The binder covered a mostly helical surface of a bacterial addiction module killer protein, where aromatic and aliphatic side chains lay between basic residues and an acidic edge. It was a minibinder of 75 residues that met this surface mainly through its second and third helices.

Target sequence: MEISFEKDYLRELFYEGKTSDRHHRYQPEIVKRYIRVINILESVEKPVDLFRFRSLHYEKLIGDKVGLESVRVNKQYRVEFKSQPSGEITICRIIDLSNHYK

Starting binder sequence: QAERRSRRRRRLNEAIKELIKRLLRLERRGDFEAFEQAFFDELDRLMDGGFNPEEMREFAKRLRELLREEDRRRQ

All structures and binding outcomes described here were computed, not measured. Each variant was made from the baseline, the best design up to that point, and compared with it.

## Variant 1: P53R

Predicted affinity for the P53R variant went down. On binder helix 3, proline had rested against target F14 and Y15. Arginine kept both contacts and added a hydrogen bond to target N39 and a salt bridge to target E42. However, binder R57 lost its hold on target F14 and the I3 backbone, and binder E54 left target Y15. These losses may have outweighed the gains.

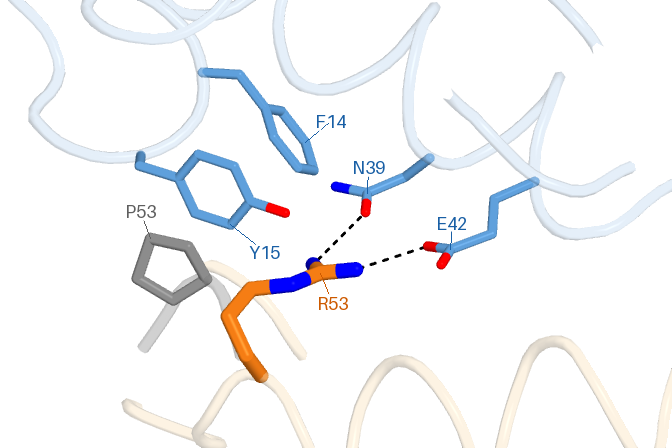
P53R is shown with the old side chain in gray, the new one in orange, and target F14, Y15, N39 and E42 in blue. These views use one predicted model apiece and draw its polar contacts as dashes; the description keeps to bonds found in a majority of the models.

## Variant 2: K61A+R64A

According to the prediction, K61A+R64A bound the target far worse than the baseline. Both helix 3 residues had formed salt bridges with target E2, and binder R64 had also donated hydrogen bonds to the backbone of target M1 and E42. The variant could not be placed reliably, plausibly because alanines offered the acidic edge neither charge nor reach.

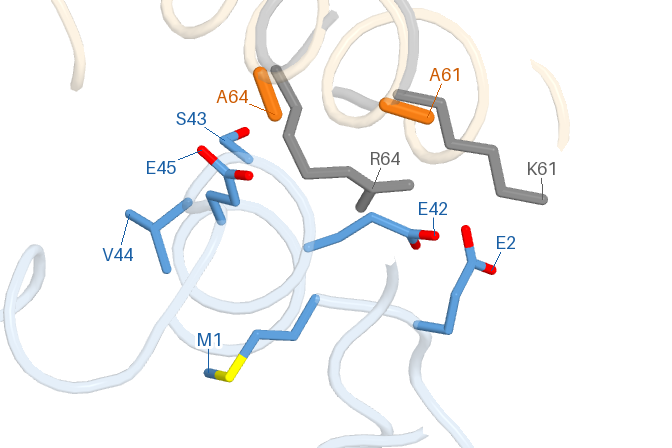
K61A+R64A is overlaid on the baseline pose beside target M1, E2 and E42 to E45.

## Variant 3: M47L+R57S

Making M47L+R57S lowered predicted binding. On helix 2, leucine touched target I35 just as methionine had. On helix 3, arginine had engaged target I3, F14, Y15 and E42, whereas serine managed only a hydrogen bond to E42. The shortened side chain at 57 seemed the likelier cause, although neither substitution was tested alone.

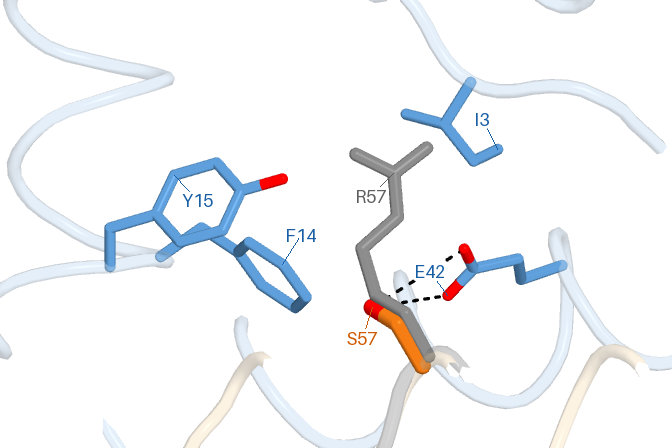
R57S is shown with target I3, F14, Y15 and E42.

## Variant 4: R64M

Predicted affinity for R64M fell sharply. Besides making its polar bonds, the arginine had lain along target M1, S43, V44 and E45. Methionine is also long and flexible, yet no dependable pose emerged, which suggested that this site needed the charge and hydrogen bond donors of the guanidinium group.

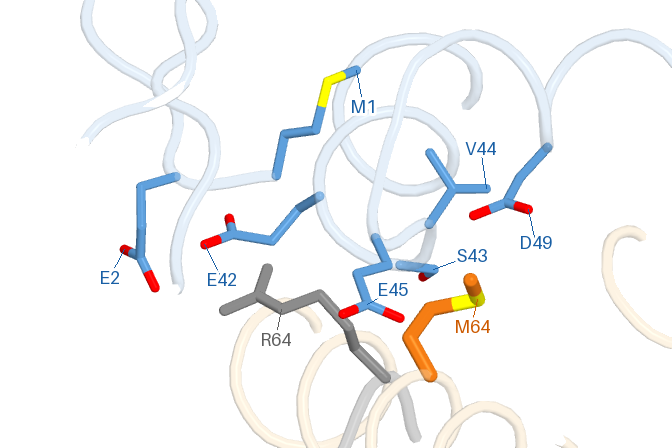
R64M is overlaid on the baseline pose near target M1, E2, E42 to E45 and D49.

## Variant 5: F40Y+M56A

The F40Y+M56A variant was predicted to bind much worse than the baseline. Binder F40, on helix 2, had sat against target I40 and F53, while binder M56, on helix 3, had only grazed target N39. The new binding mode was uncertain. A hydroxyl at a nonpolar contact, a cavity within the binder, or both might have been responsible.

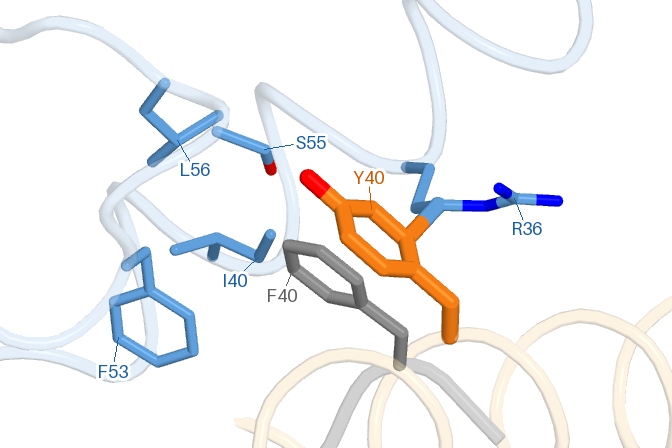
F40Y is shown among target R36, I40, F53, S55 and L56.

## Variant 6: P53Y+E54S

With P53Y+E54S, computed binding dropped steeply. Binder P53 had met target F14 and Y15, and binder E54 had also leaned on Y15. No trustworthy pose remained to show new contacts. Tyrosine may have been too bulky, or helix 3 may have missed the proline near its start, but the serine's share could not be separated.

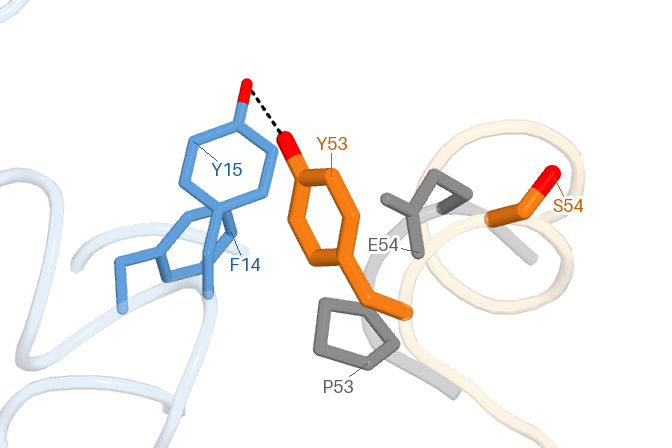
P53Y+E54S is shown beside target F14 and Y15.

## Variant 7: L63E

Predicted affinity for L63E went down markedly. This helix 3 leucine had scarcely reached target S43, and glutamate made no persistent target contact, so direct interactions explained little. A charge here may instead have disturbed packing between the binder's helices. Consistent with that, binder F39 lost target S43, and binder R57 lost target I3 and F14.

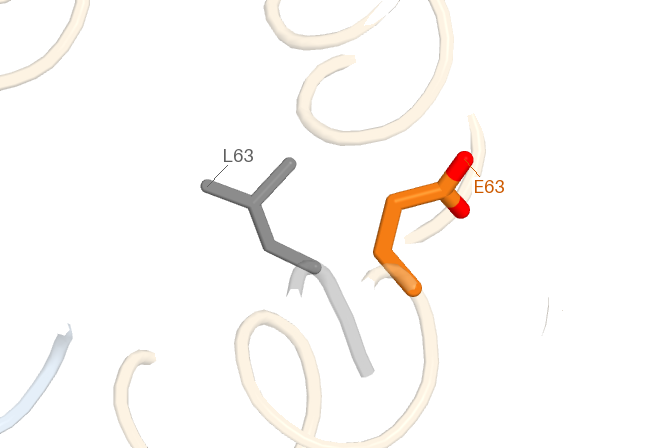
L63E is shown with the old binder overlaid on the new pose and no target residue near enough to draw.

## Variant 8: L43N

According to the prediction, L43N bound about as well as the baseline. On helix 2, leucine had nestled among target R36, N39 and I40. Asparagine contacted only N39 but formed a hydrogen bond with it, while binder F39 gained contact with target I40. These gains apparently offset the lost packing, and the baseline was retained.

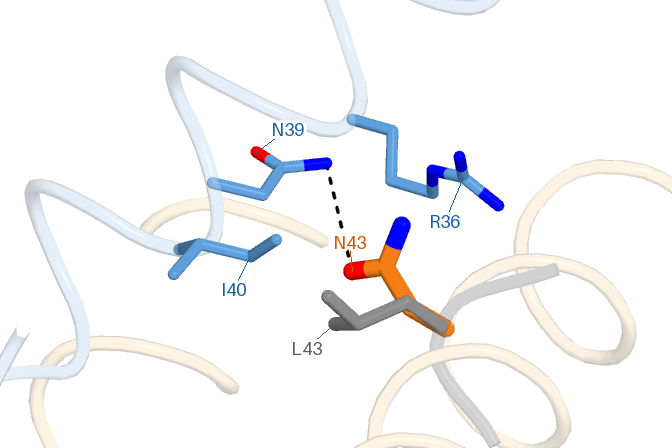
L43N is shown with target R36, N39 and I40.

## Variant 9: M56Q

Introducing M56Q greatly weakened modelled binding. Methionine had merely brushed target N39, too little contact to account for the result, and the variant had no well-defined pose. Since the earlier variant with alanine here had also fared badly, methionine may have served as a hydrophobic support for the binder's own helices.

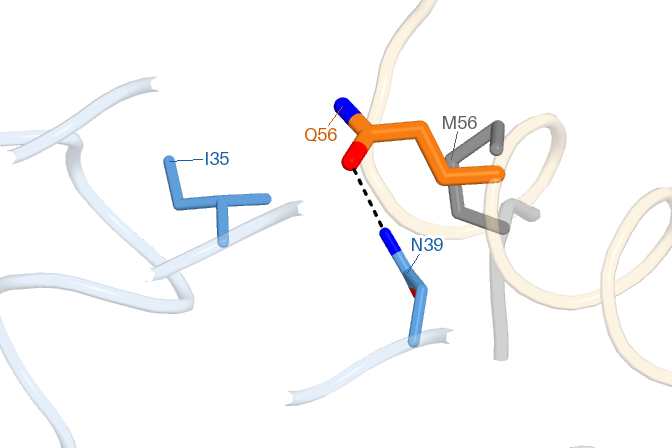
M56Q is shown near target I35 and N39.

## Variant 10: K61R

Predicted affinity for K61R went up. Lysine had formed a salt bridge with target E2 and lain against target E42. Arginine preserved both interactions and added a salt bridge to E42, probably because its broad guanidinium group could serve both carboxylates at once. This variant became the baseline.

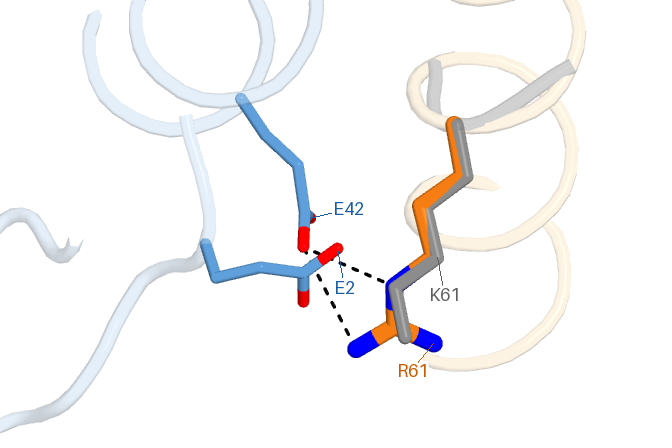
K61R is shown with target E2 and E42.

## Variant 11: P53R

On the baseline carrying K61R, P53R was predicted to bind far worse. Arginine again kept proline's contacts with target F14 and Y15 while reaching target N39 and E42. Binder R57 lost its hydrogen bond to the target I3 backbone and its packing against target F14 and E42. The recurrence suggested that the two arginines competed for one site.

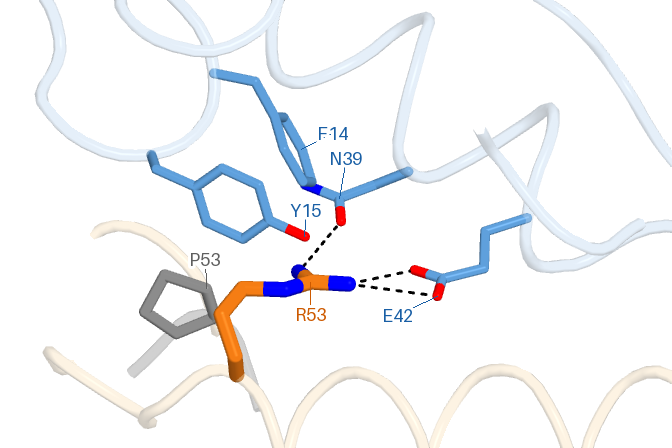
P53R is shown with target F14, Y15, N39 and E42, the old binder overlaid on the new pose.

## Variant 12: F40I+P53R

Making F40I+P53R left predicted binding about the same. Binder F40 had covered target R36, I40, F53 and L56, of which isoleucine reached only R36. Binder R53 now touched target I35 as well as F14 and Y15, and bonded to the F14 backbone without bridging to target E42. That orientation may have spared binder R57, but the contacts did not explain why the lost packing cost so little. Neither substitution was carried forward.

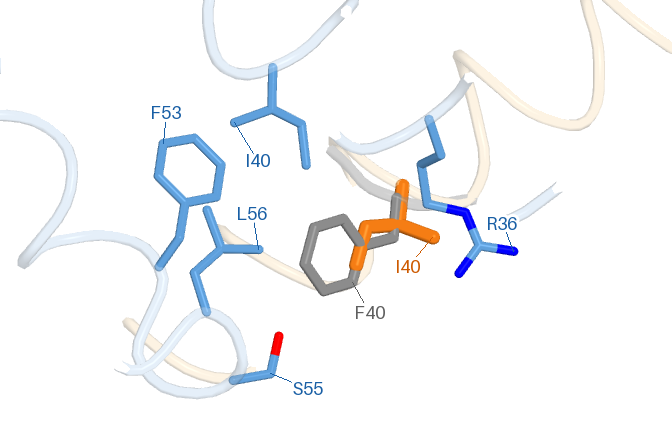
F40I is shown among target R36, I40, F53, S55 and L56.

## Variant 13: L43F+R64M

Predicted affinity for L43F+R64M fell far below the baseline. Phenylalanine kept leucine's contacts with target R36 and N39 but lost I40. Methionine lay against target S43 and F53, with none of arginine's bonds to target M1, E2 and E42. R64M had already been damaging alone, so the effect of L43F remained unclear.

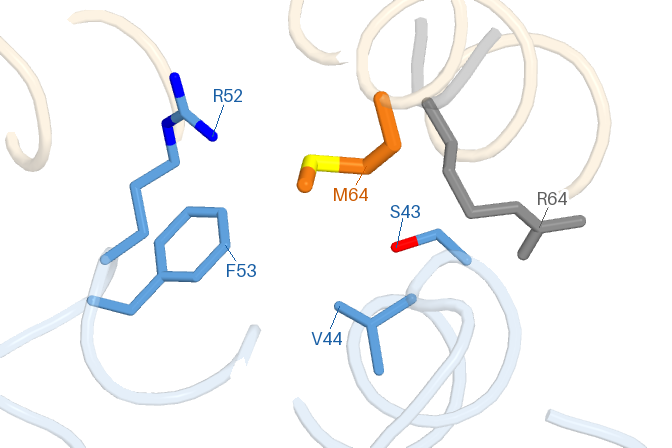
R64M is shown with target S43, V44, R52 and F53, the old binder overlaid on the new pose.

## Variant 14: A60L+L63K

According to the prediction, A60L+L63K bound much worse than the baseline. On helix 3, alanine had fitted closely against target E42 and S43, which binder L63 hardly reached. Neither new residue held a steady target contact, and the binder shifted, breaking the salt bridge from its E27 to target R52. Crowding at 60 and a charge at 63 were both plausible causes.

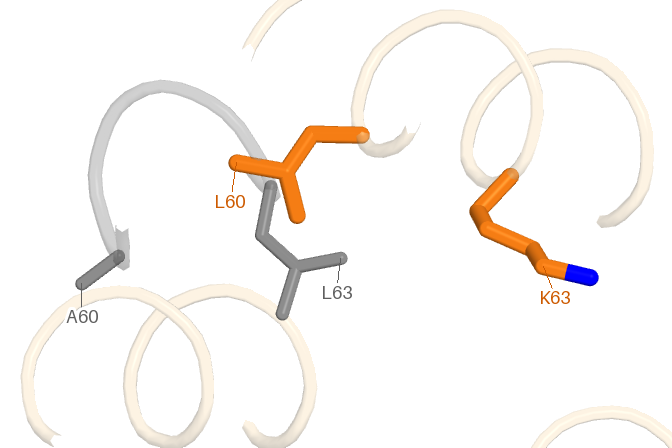
A60L+L63K is shown with the old binder overlaid on the new pose and no target residue near enough to draw.

## Variant 15: F35Y+L43I

With F35Y+L43I, both on helix 2, predicted binding rose. Phenylalanine had only skimmed target R52 and F53, whereas tyrosine lay against R52 and formed a hydrogen bond with it. Isoleucine kept leucine's contacts with target R36, N39 and I40. The added hydroxyl offered the more visible explanation, but no variant isolated it. Both substitutions entered the baseline.

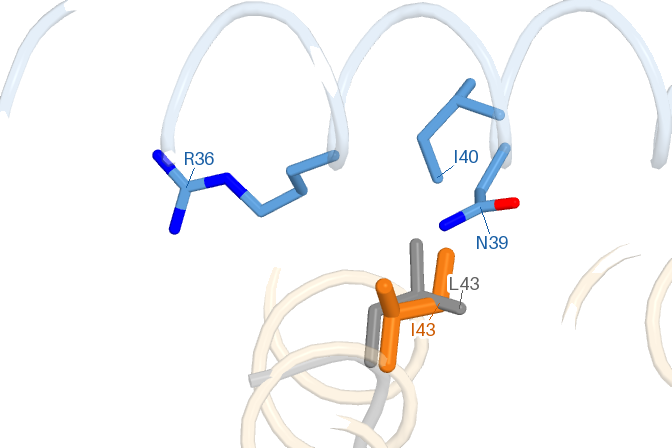
L43I is shown with target R36, N39 and I40.

## Variant 16: R68K

Predicted affinity for R68K stayed about the same. Arginine and lysine each rested against target E45 from the far end of helix 3, suggesting that either long, basic side chain suited this peripheral site. The baseline kept its arginine.

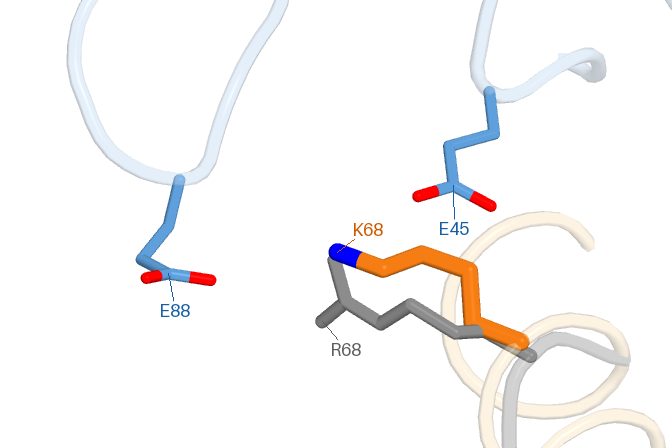
R68K is shown with target E45 and E88.

## The resulting design

The best design carried F35Y+L43I+K61R. It was predicted to bind far better than the starting binder, and its interface was modelled with confidence.

Final binder sequence: QAERRSRRRRRLNEAIKELIKRLLRLERRGDFEAYEQAFFDEIDRLMDGGFNPEEMREFARRLRELLREEDRRRQ

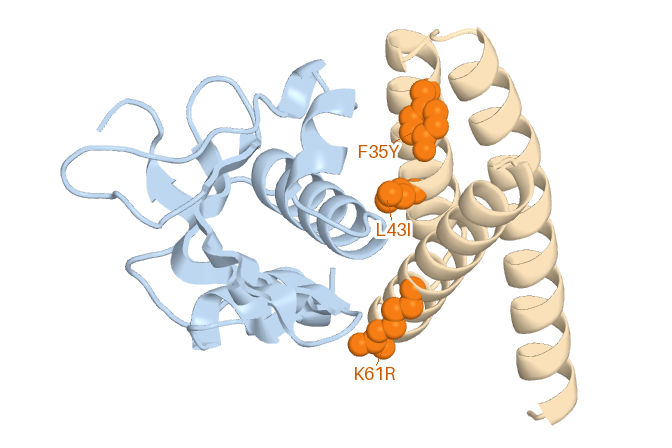
The whole final complex is shown with the target in pale blue, the binder in pale orange, and side chains that differ from the start as orange spheres.

## What the target wanted

The predictions favored arginines at binder positions 57, 61 and 64, facing target E2 and E42, with those at 57 and 64 also bonding to the target backbone. The best design kept a small alanine at 60 among them and a compact proline at 53 against target F14 and Y15. Binder position 68 accepted lysine or arginine.

On helix 2, the favored design set nonpolar F39, F40 and I43 over the patch around target I40 and F53, although asparagine at 43 was tolerated, as was isoleucine at 40 alongside P53R. Its Y35 offered a hydrogen bond to target R52. Binder E27, D44 and D48 paired with target R52, R36 and K32, respectively, but were never varied.

The predictions disfavored removing arginine from binder position 64, and probably from 57. They also argued against large residues at 53 in most settings, and possibly against bulk at 60. Binder M56 and L63 were best left as sizeable hydrophobic residues: although they hardly met the target, every variant that replaced either was predicted to bind far worse.